Side-chain changes in a minibinder against a Corynebacterium histidine kinase

A tyrosine, set in a loop between a histidine and a tryptophan, was the most distinctive residue of the site on this Corynebacterium histidine kinase. The starting minibinder had 89 residues and four helices. All structures and binding outcomes came from computation, not measurement.

Target sequence, possibly a single domain: MQVPEESDTPPLSVQRVRRVLSARQIEYLTAESGDTGVEFDEVTCWISVGADVLTIRADWPGTLPIERLEDVRTLLRRWHAEHYWPTASFGVRDDGSVTVSAQCAYDFESGAADRQIDSAAAMSCAKINELFREVSGL

Starting binder: MDVEELIEKVKELGKEKRDKRRDPDYYVEVDPNGNPFINAIQDFIKDVIEEELKDATKEEIDELIEEAKQYPSEDAFFLVAILQIIKNR

In silico complex, binder last:
């Protein structure tokens, strides 16, 4: 019979992420890649685990005309000065419409407690939602 | 140094470093190794905090971790991650 006295920060895994979401009674999507999706309104936050990194990514569901590109750039620059997460970027489609993407990456090299996984996921989704509301207000 | 002072130090050091990444058309693929800007900021702050806590025991670091978890800010979350790394060194 073994009784680990051990680490309260076990290695990250997809299964642990899903258990944390289930403990919050959050229904999640699964992708063929193994990613886990959590929906808020029109946004899906895709959570992935690679190496020791927890990554949450989302795409803003709207677009803006090219005339607003400098407003988007200014908003995202301010956002990066004020916040660690998410990291945001913009793109321009062939038709000139402007898109916005956001991602958070957490390096859990020393493992993570369930509370840290829970906090990272919750904070990521909340911060992404906050950013996307500001983008939508442009 | 107590938890609130450590959180404030994380905030000040991080703000200084974040100002250098204001260009939103800078995109870095992060999945394999994390976000290089965030990782660099974390390493910088970790070195400062580690020196501040060079005489702290693992038990004292555990107490700081548990207290820091009670704060909802990004800076406190960042501090918890940093303290976990320091504890395991």
């Amino acid at each position: 019979m073994q009784v680990p006295e051990e680490s309260d920060t076990p290695p990250l895994s997809v299964q642990r992420v899903r258990r944390v979401l289930s403990a919050r009674q959050i229904e999640y999507l699964t992708a063929e890649s193994g990613d886990t999706g959590v929906e808020f309104d029109e946004v899906t936050c895709w959570i992935s685990v690679g190496a020791d990194v927890l990554t949450i990514r989302a795409d803003w569901p709207g677009t803006l005309p090219i005339e607003r590109l400098e407003d988007v750039r200014t908003l995202l620059r301010r956002w990066h000065a004020e916040h660690y997460w998410p990291t945001a970027s913009f793109g321009v489609r062939d038709d000139g419409s402007v898109t916005v993407s956001a991602q958070c990456a957490y390096d859990f090299e020393s493992g993570a407690a369930d509370r840290q996984i829970d906090s990272a996921a919750a904070m990521s989704c909340a911060k992404i939602n906050e950013l996307f509301r500001e983008v939508s207000g442009l | 140094m107590d938890v609130e002072e450590l959180i404030e130090k994380v905030k000040e050091l991080g703000k200084e470093k974040r100002d250098k990444r204001r260009d939103p058309d800078y995109y870095v693929e992060v999945d394999p190794n994390g976000n290089p800007f965030i990782n660099a900021i974390q390493d910088f702050i970790k070195d400062v905090i580690e020196e501040e806590l060079k005489d702290a025991t693992k038990e004292e670091i555990d107490e700081l971790i548990e207290e820091a978890k009670q704060y909802p800010s990004e800076d406190a979350f960042f501090l918890v991650a940093i303290l976990q790394i320091i504890k395991n060194r």

The first variant was D19->N/I38->N/K87->R. Binder I38, in helix 2, lay against that tyrosine, target Y84, while D19 and K87 grazed target A81 and D8. With these changes present, the binder's predicted hold loosened greatly. No reliable binding arrangement emerged. Losing nonpolar contact with the tyrosine may have contributed, although no change was isolated.

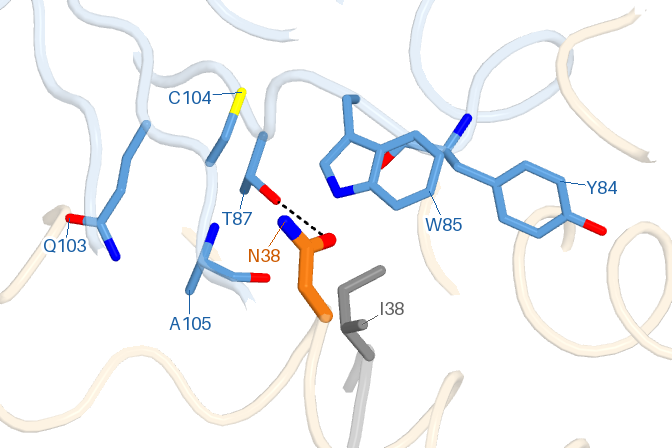
I38->N near target Y84, W85 and T87, with the old side chain gray, the new one orange and target residues blue. These views use one predicted model apiece and draw its polar contacts as dashes; some don't hold up in repeat predictions, and the text doesn't count them.

I38->Q/F78->V changed the same isoleucine together with binder F78, which lay in helix 4 against target Y84 and W85. The variant's predicted binding fell far below the running best. Its placement was uncertain, perhaps because a polar glutamine and a short valine covered these rings poorly.

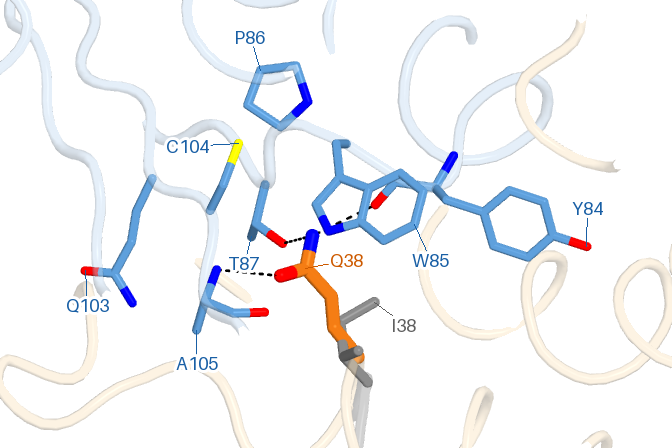
I38->Q near target Y84, W85 and Q103.

G14->Y/R22->D altered helix 1, where G14 skimmed target Y84 and R22 had no lasting contact. The predicted consequence was much weaker binding. The complex was poorly defined; a bulky ring in place of glycine may have crowded the target loop.

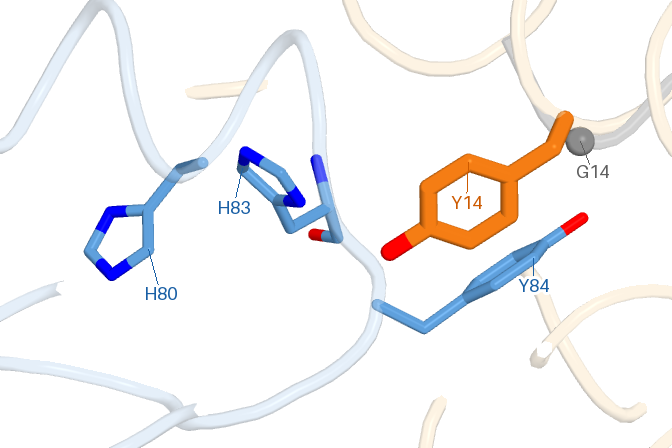
G14->Y laid onto the earlier design's pose, near target H80, H83 and Y84.

F77->L replaced a helix 4 ring nestled among target W85, Y106, S119, A120 and M123. Its computed effect on binding was strongly negative. No dependable pose remained, suggesting that leucine could not fill this largely hydrophobic pocket as the broad, flat ring had.

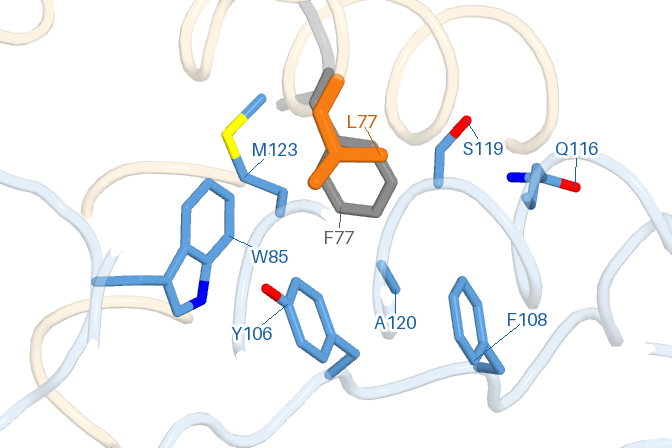
F77->L among target W85, Y106 and M123.

R22->E/D75->R reversed two binder charges. R22 had no steady partner, while D75, in helix 4, hydrogen-bonded to target Y84. Predicted binding worsened sharply. The binder could not be placed reliably, possibly because arginine could not take over aspartate's role as a hydrogen-bond acceptor.

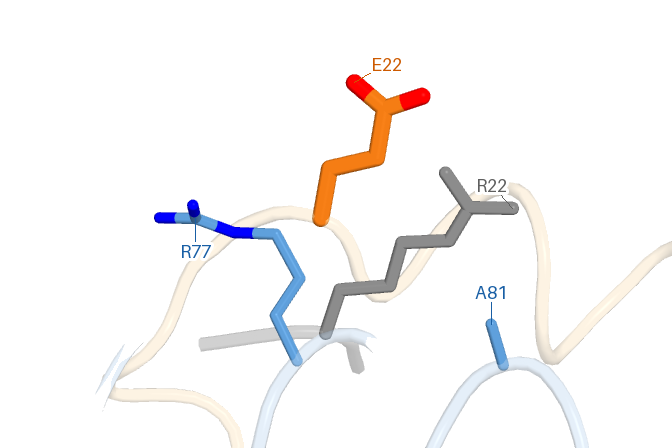
R22->E near target R77 and A81.

In R18->K/N35->F/E74->L, all three original residues made hydrogen bonds: R18 to target A81 and Y84, N35 to target T87, and E74 to target H83 and the backbone of Y84 and W85. E74 also formed a salt bridge with target K127. With this combination, the modelled hold loosened drastically. No clear pose was found. Leucine's inability to reproduce the glutamate's polar network was one plausible cause.

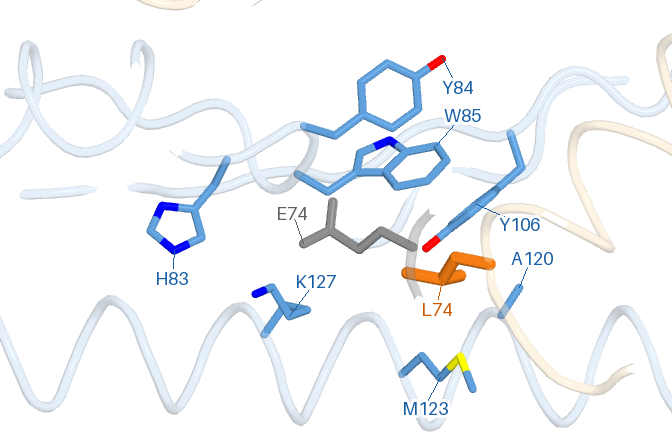
E74->L near target H83, Y84, W85 and K127.

R18->K/P32->I/E66->S repeated the helix 1 lysine with different partners. Loop residue P32 brushed target A51 and V53, and E66, in helix 3, paired with target R115. The variant's predicted binding roughly paralleled the running best. K18 lay along target A81 to Y84 and hydrogen-bonded to the E82 backbone, while the R115 salt bridge and binder D75's bond to target Y84 disappeared. Neither seemed essential here.

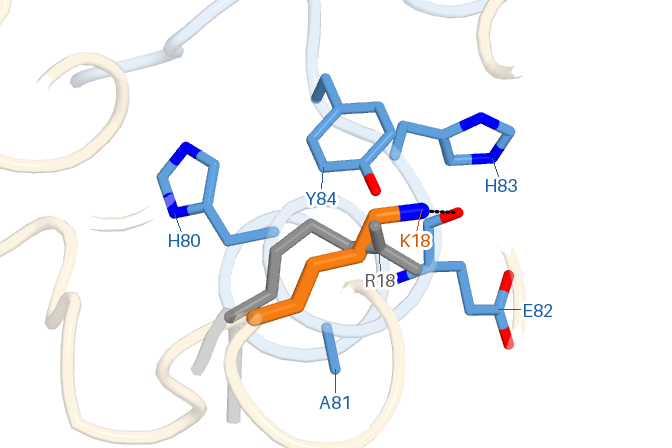
R18->K beside target A81, E82, H83 and Y84.

G14->A/R21->E/F78->L changed the glycine near target Y84, a helix 1 arginine bonded to target T87, and the ring against target Y84 and W85. The computed consequence was severely weakened binding. There was no trustworthy pose to separate the causes, though crowding at binder position 14 and charge reversal at 21 were candidates.

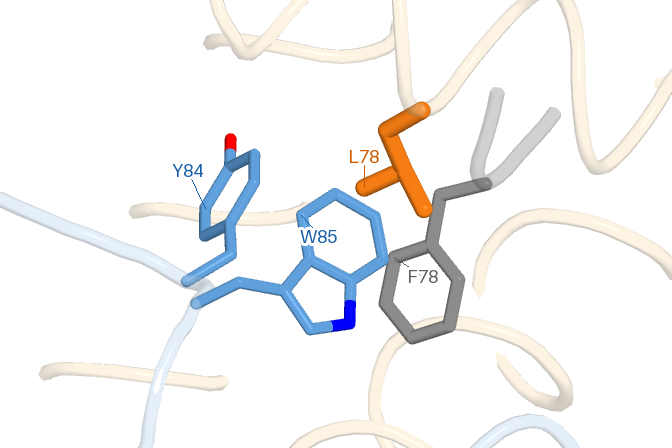
F78->L beside target Y84 and W85.

G34->P/N35->L altered the start of helix 2, where G34 lightly touched target V53 and A105 and N35 hydrogen-bonded to target T87. The predicted effect on binding was positive, and the variant became the running best. The binder shifted, setting P34 against target T87, Q103 and A105, and L35 against target V53, A105 and D107. Added nonpolar contact with these strands probably outweighed the loss of binder D25's salt bridge to target R73.

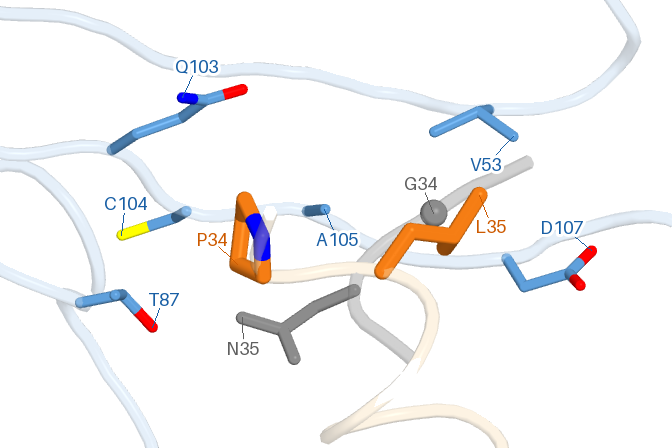
G34->P/N35->L near target V53, T87 and A105, with the old binder laid onto the new pose.

D19->E/E74->R lengthened a residue at the edge of target A81 and reversed the charge paired with target K127. Modelled binding worsened greatly. No settled arrangement emerged, consistent with repulsion between the new arginine and that lysine.

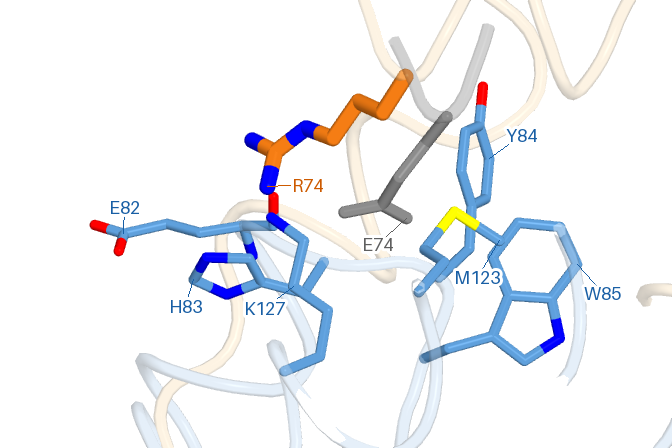
E74->R laid onto the earlier design's pose, near target Y84, W85 and K127.

F78->R replaced only the ring resting on target Y84 and W85. With arginine there, the predicted hold was far looser. The pose was unresolved, and the cost of burying a charge against the two rings was a likely reason.

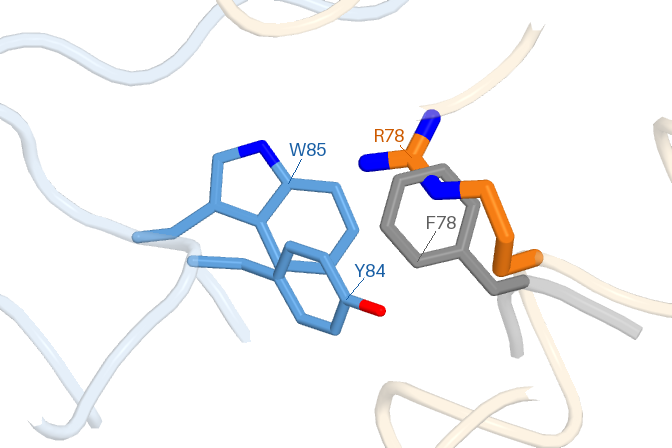
F78->R beside target Y84 and W85.

R21->N shortened a side chain that now leaned on target H80. The variant's computed binding about matched the running best, which was retained. N21 had no stable contact, but binder R22 gained hydrogen bonds to the target backbone at H80 and H83, perhaps compensating.

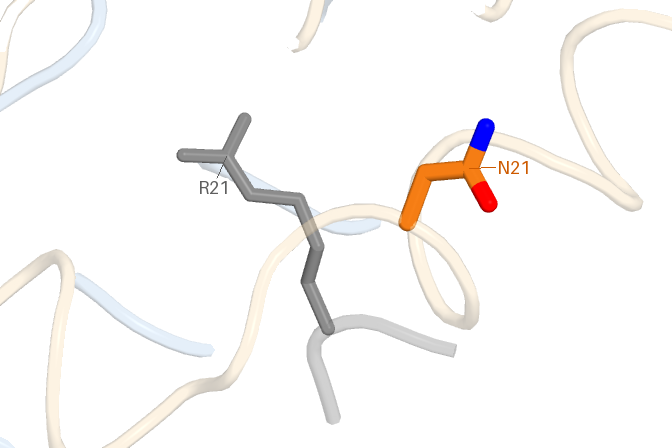
R21->N, with the old binder laid onto the new pose.

E29->R reversed a loop charge that only brushed target S89 and F90. The predicted consequence was essentially preserved binding, and the change was not kept. R29 found no lasting partner, suggesting that this position contributed little.

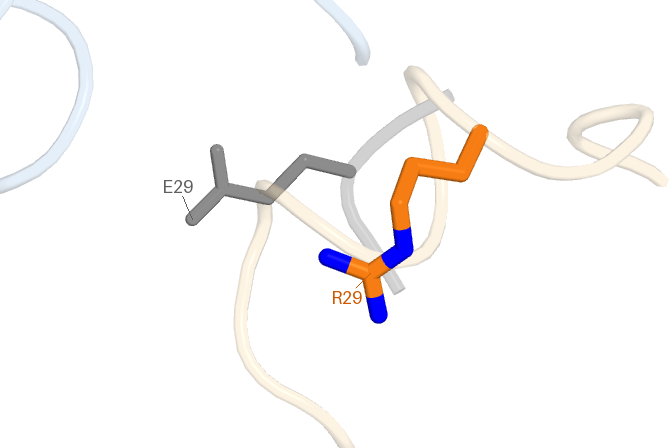
E29->R, with the old binder laid onto the new pose.

E29->M/E74->I put hydrophobic residues at that loop position and at the glutamate bonded to target Y84 and K127. The modelled effect on binding was strongly negative. No reliable pose resulted. Every variant lacking E74 had fared this way, implicating its polar contacts, although it was never changed alone.

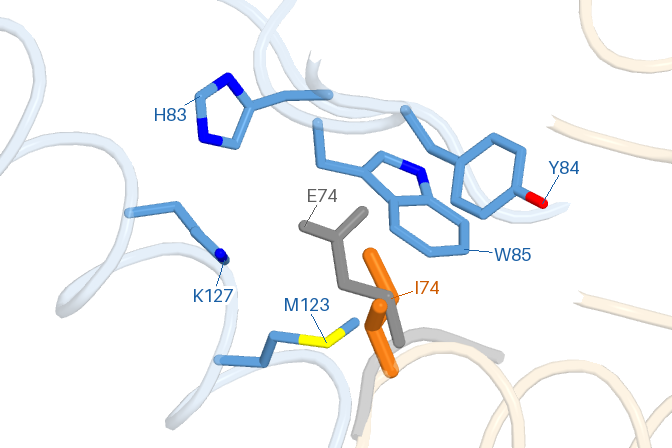
E74->I laid onto the earlier design's pose, near target H83, Y84 and K127.

R22->V replaced the helix 1 arginine that lay against target A81. Predicted binding improved greatly, making this the running best. V22 fitted against target R77, H80 and A81, and its backbone hydrogen-bonded to R77, while binder E74 regained its bond to target H83. A compact, uncharged side chain probably sat more easily than arginine beside the positive target R77.

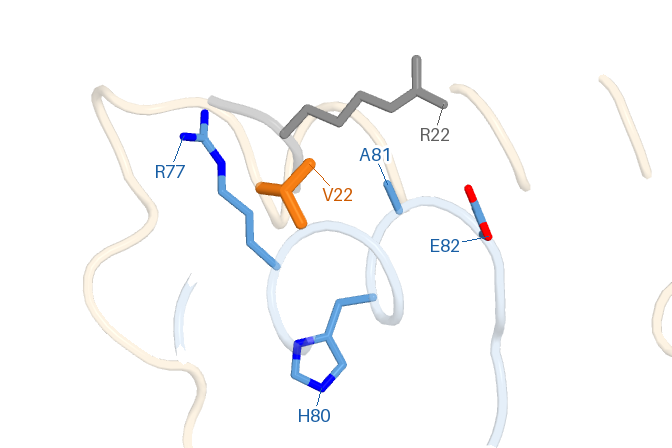
R22->V near target R77, H80 and A81.

V28->P changed a loop residue with no persistent target contact. With proline present, the expected hold stayed about the same, and the change was not carried forward. A new backbone hydrogen bond to target R77 may have been offset by neighbouring loop residues losing contact with target R77, S89 and F90.

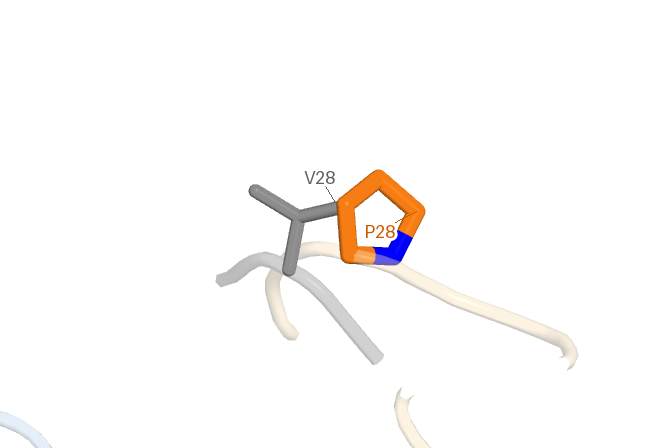
V28->P, with no target residue close enough to be drawn.

Y27->D replaced a loop aromatic that rested on target R77. The variant's predicted binding underperformed the running best. D27 made no steady contact despite its complementary charge, and binder V30 and P32 no longer lay against target H80 and S89. The ring had probably helped to seat the loop.

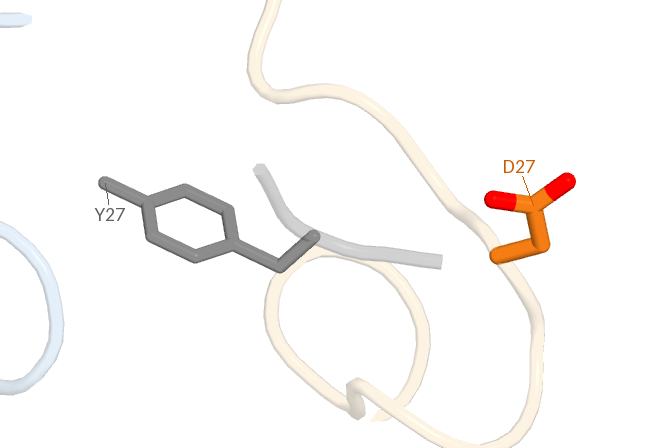
Y27->D, with the old binder laid onto the new pose.

P32->I/N39->R/K69->W spanned the loop and helices 2 and 3. P32 contacted target S89 and Q103, N39 lay against target D107, and K69 scarcely reached target R115. The computed consequence was strengthened binding, and the variant became the running best. I32 met target T87 and made a backbone hydrogen bond to S89, R39 formed a salt bridge with target D107, and W69 covered target R115, Q116 and S119. Both charge pairing and added surface may have helped, but their shares could not be separated.

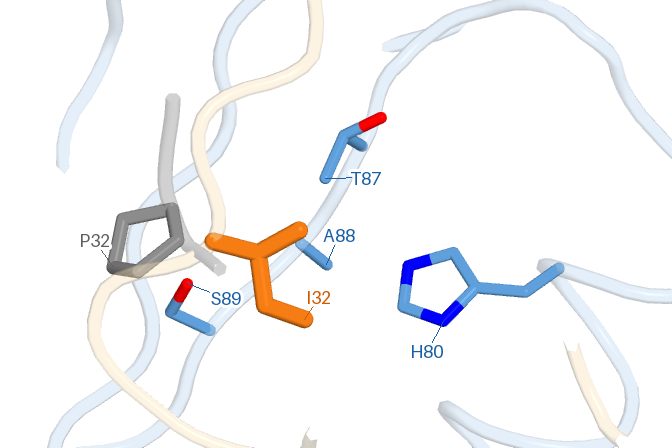
P32->I near target H80, T87 and S89.

P24->E/F78->L changed a loop proline touching target R77 and the phenylalanine against target Y84 and W85. Predicted binding held about level, and the running best stayed. E24 lost contact, whereas L78 still met both rings. Leucine thus seemed sufficient here, pointing to the other changes in the earlier G14->A/R21->E/F78->L result, although the background differed.

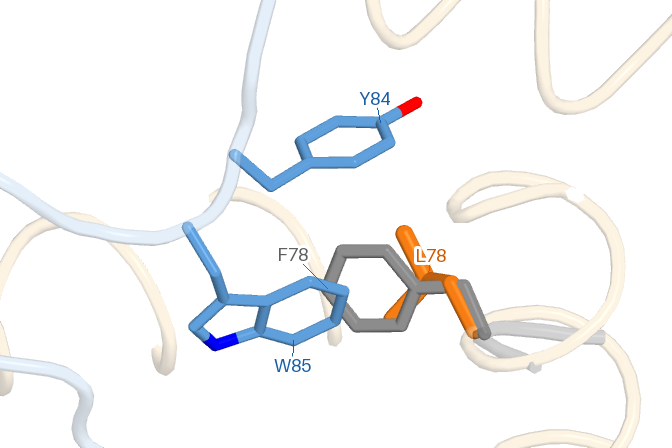
F78->L next to target Y84 and W85.

The best design overall carried R22->V/P32->I/G34->P/N35->L/N39->R/K69->W. It was predicted to bind far better than the start, with a confidently modelled interface.

Final binder: MDVEELIEKVKELGKEKRDKRVDPDYYVEVDINPLPFIRAIQDFIKDVIEEELKDATKEEIDELIEEAWQYPSEDAFFLVAILQIIKNR

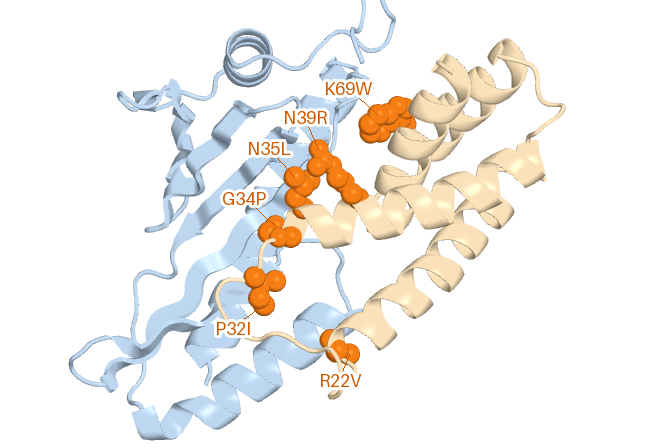
The final complex, with the target pale blue, the binder pale orange and side chains that differ from the start as orange spheres.

The predictions favored a binder that enclosed target Y84 and W85. Its core comprised phenylalanine at 77 in the adjoining pocket, glutamate at 74 for the target's loop backbone and K127, and phenylalanine or leucine at 78. Combined changes also suggested a hydrophobic residue at 38, glycine at 14, and either arginine or lysine at 18.

Around this core, the predictions favored binder valine at 22 and tyrosine at 27 beside target R77, and proline with leucine at 34 and 35 on the target strands. Binder I32, R39 and W69 were favored as a group, while positions 21, 28 and 29 each tolerated a substitution. The changes to avoid were leucine at 77, arginine at 78 and aspartate at 27 and, less certainly, any loss of E74, polar residues at 38, added bulk at 14, acids at 21 or 22, and arginine at 75.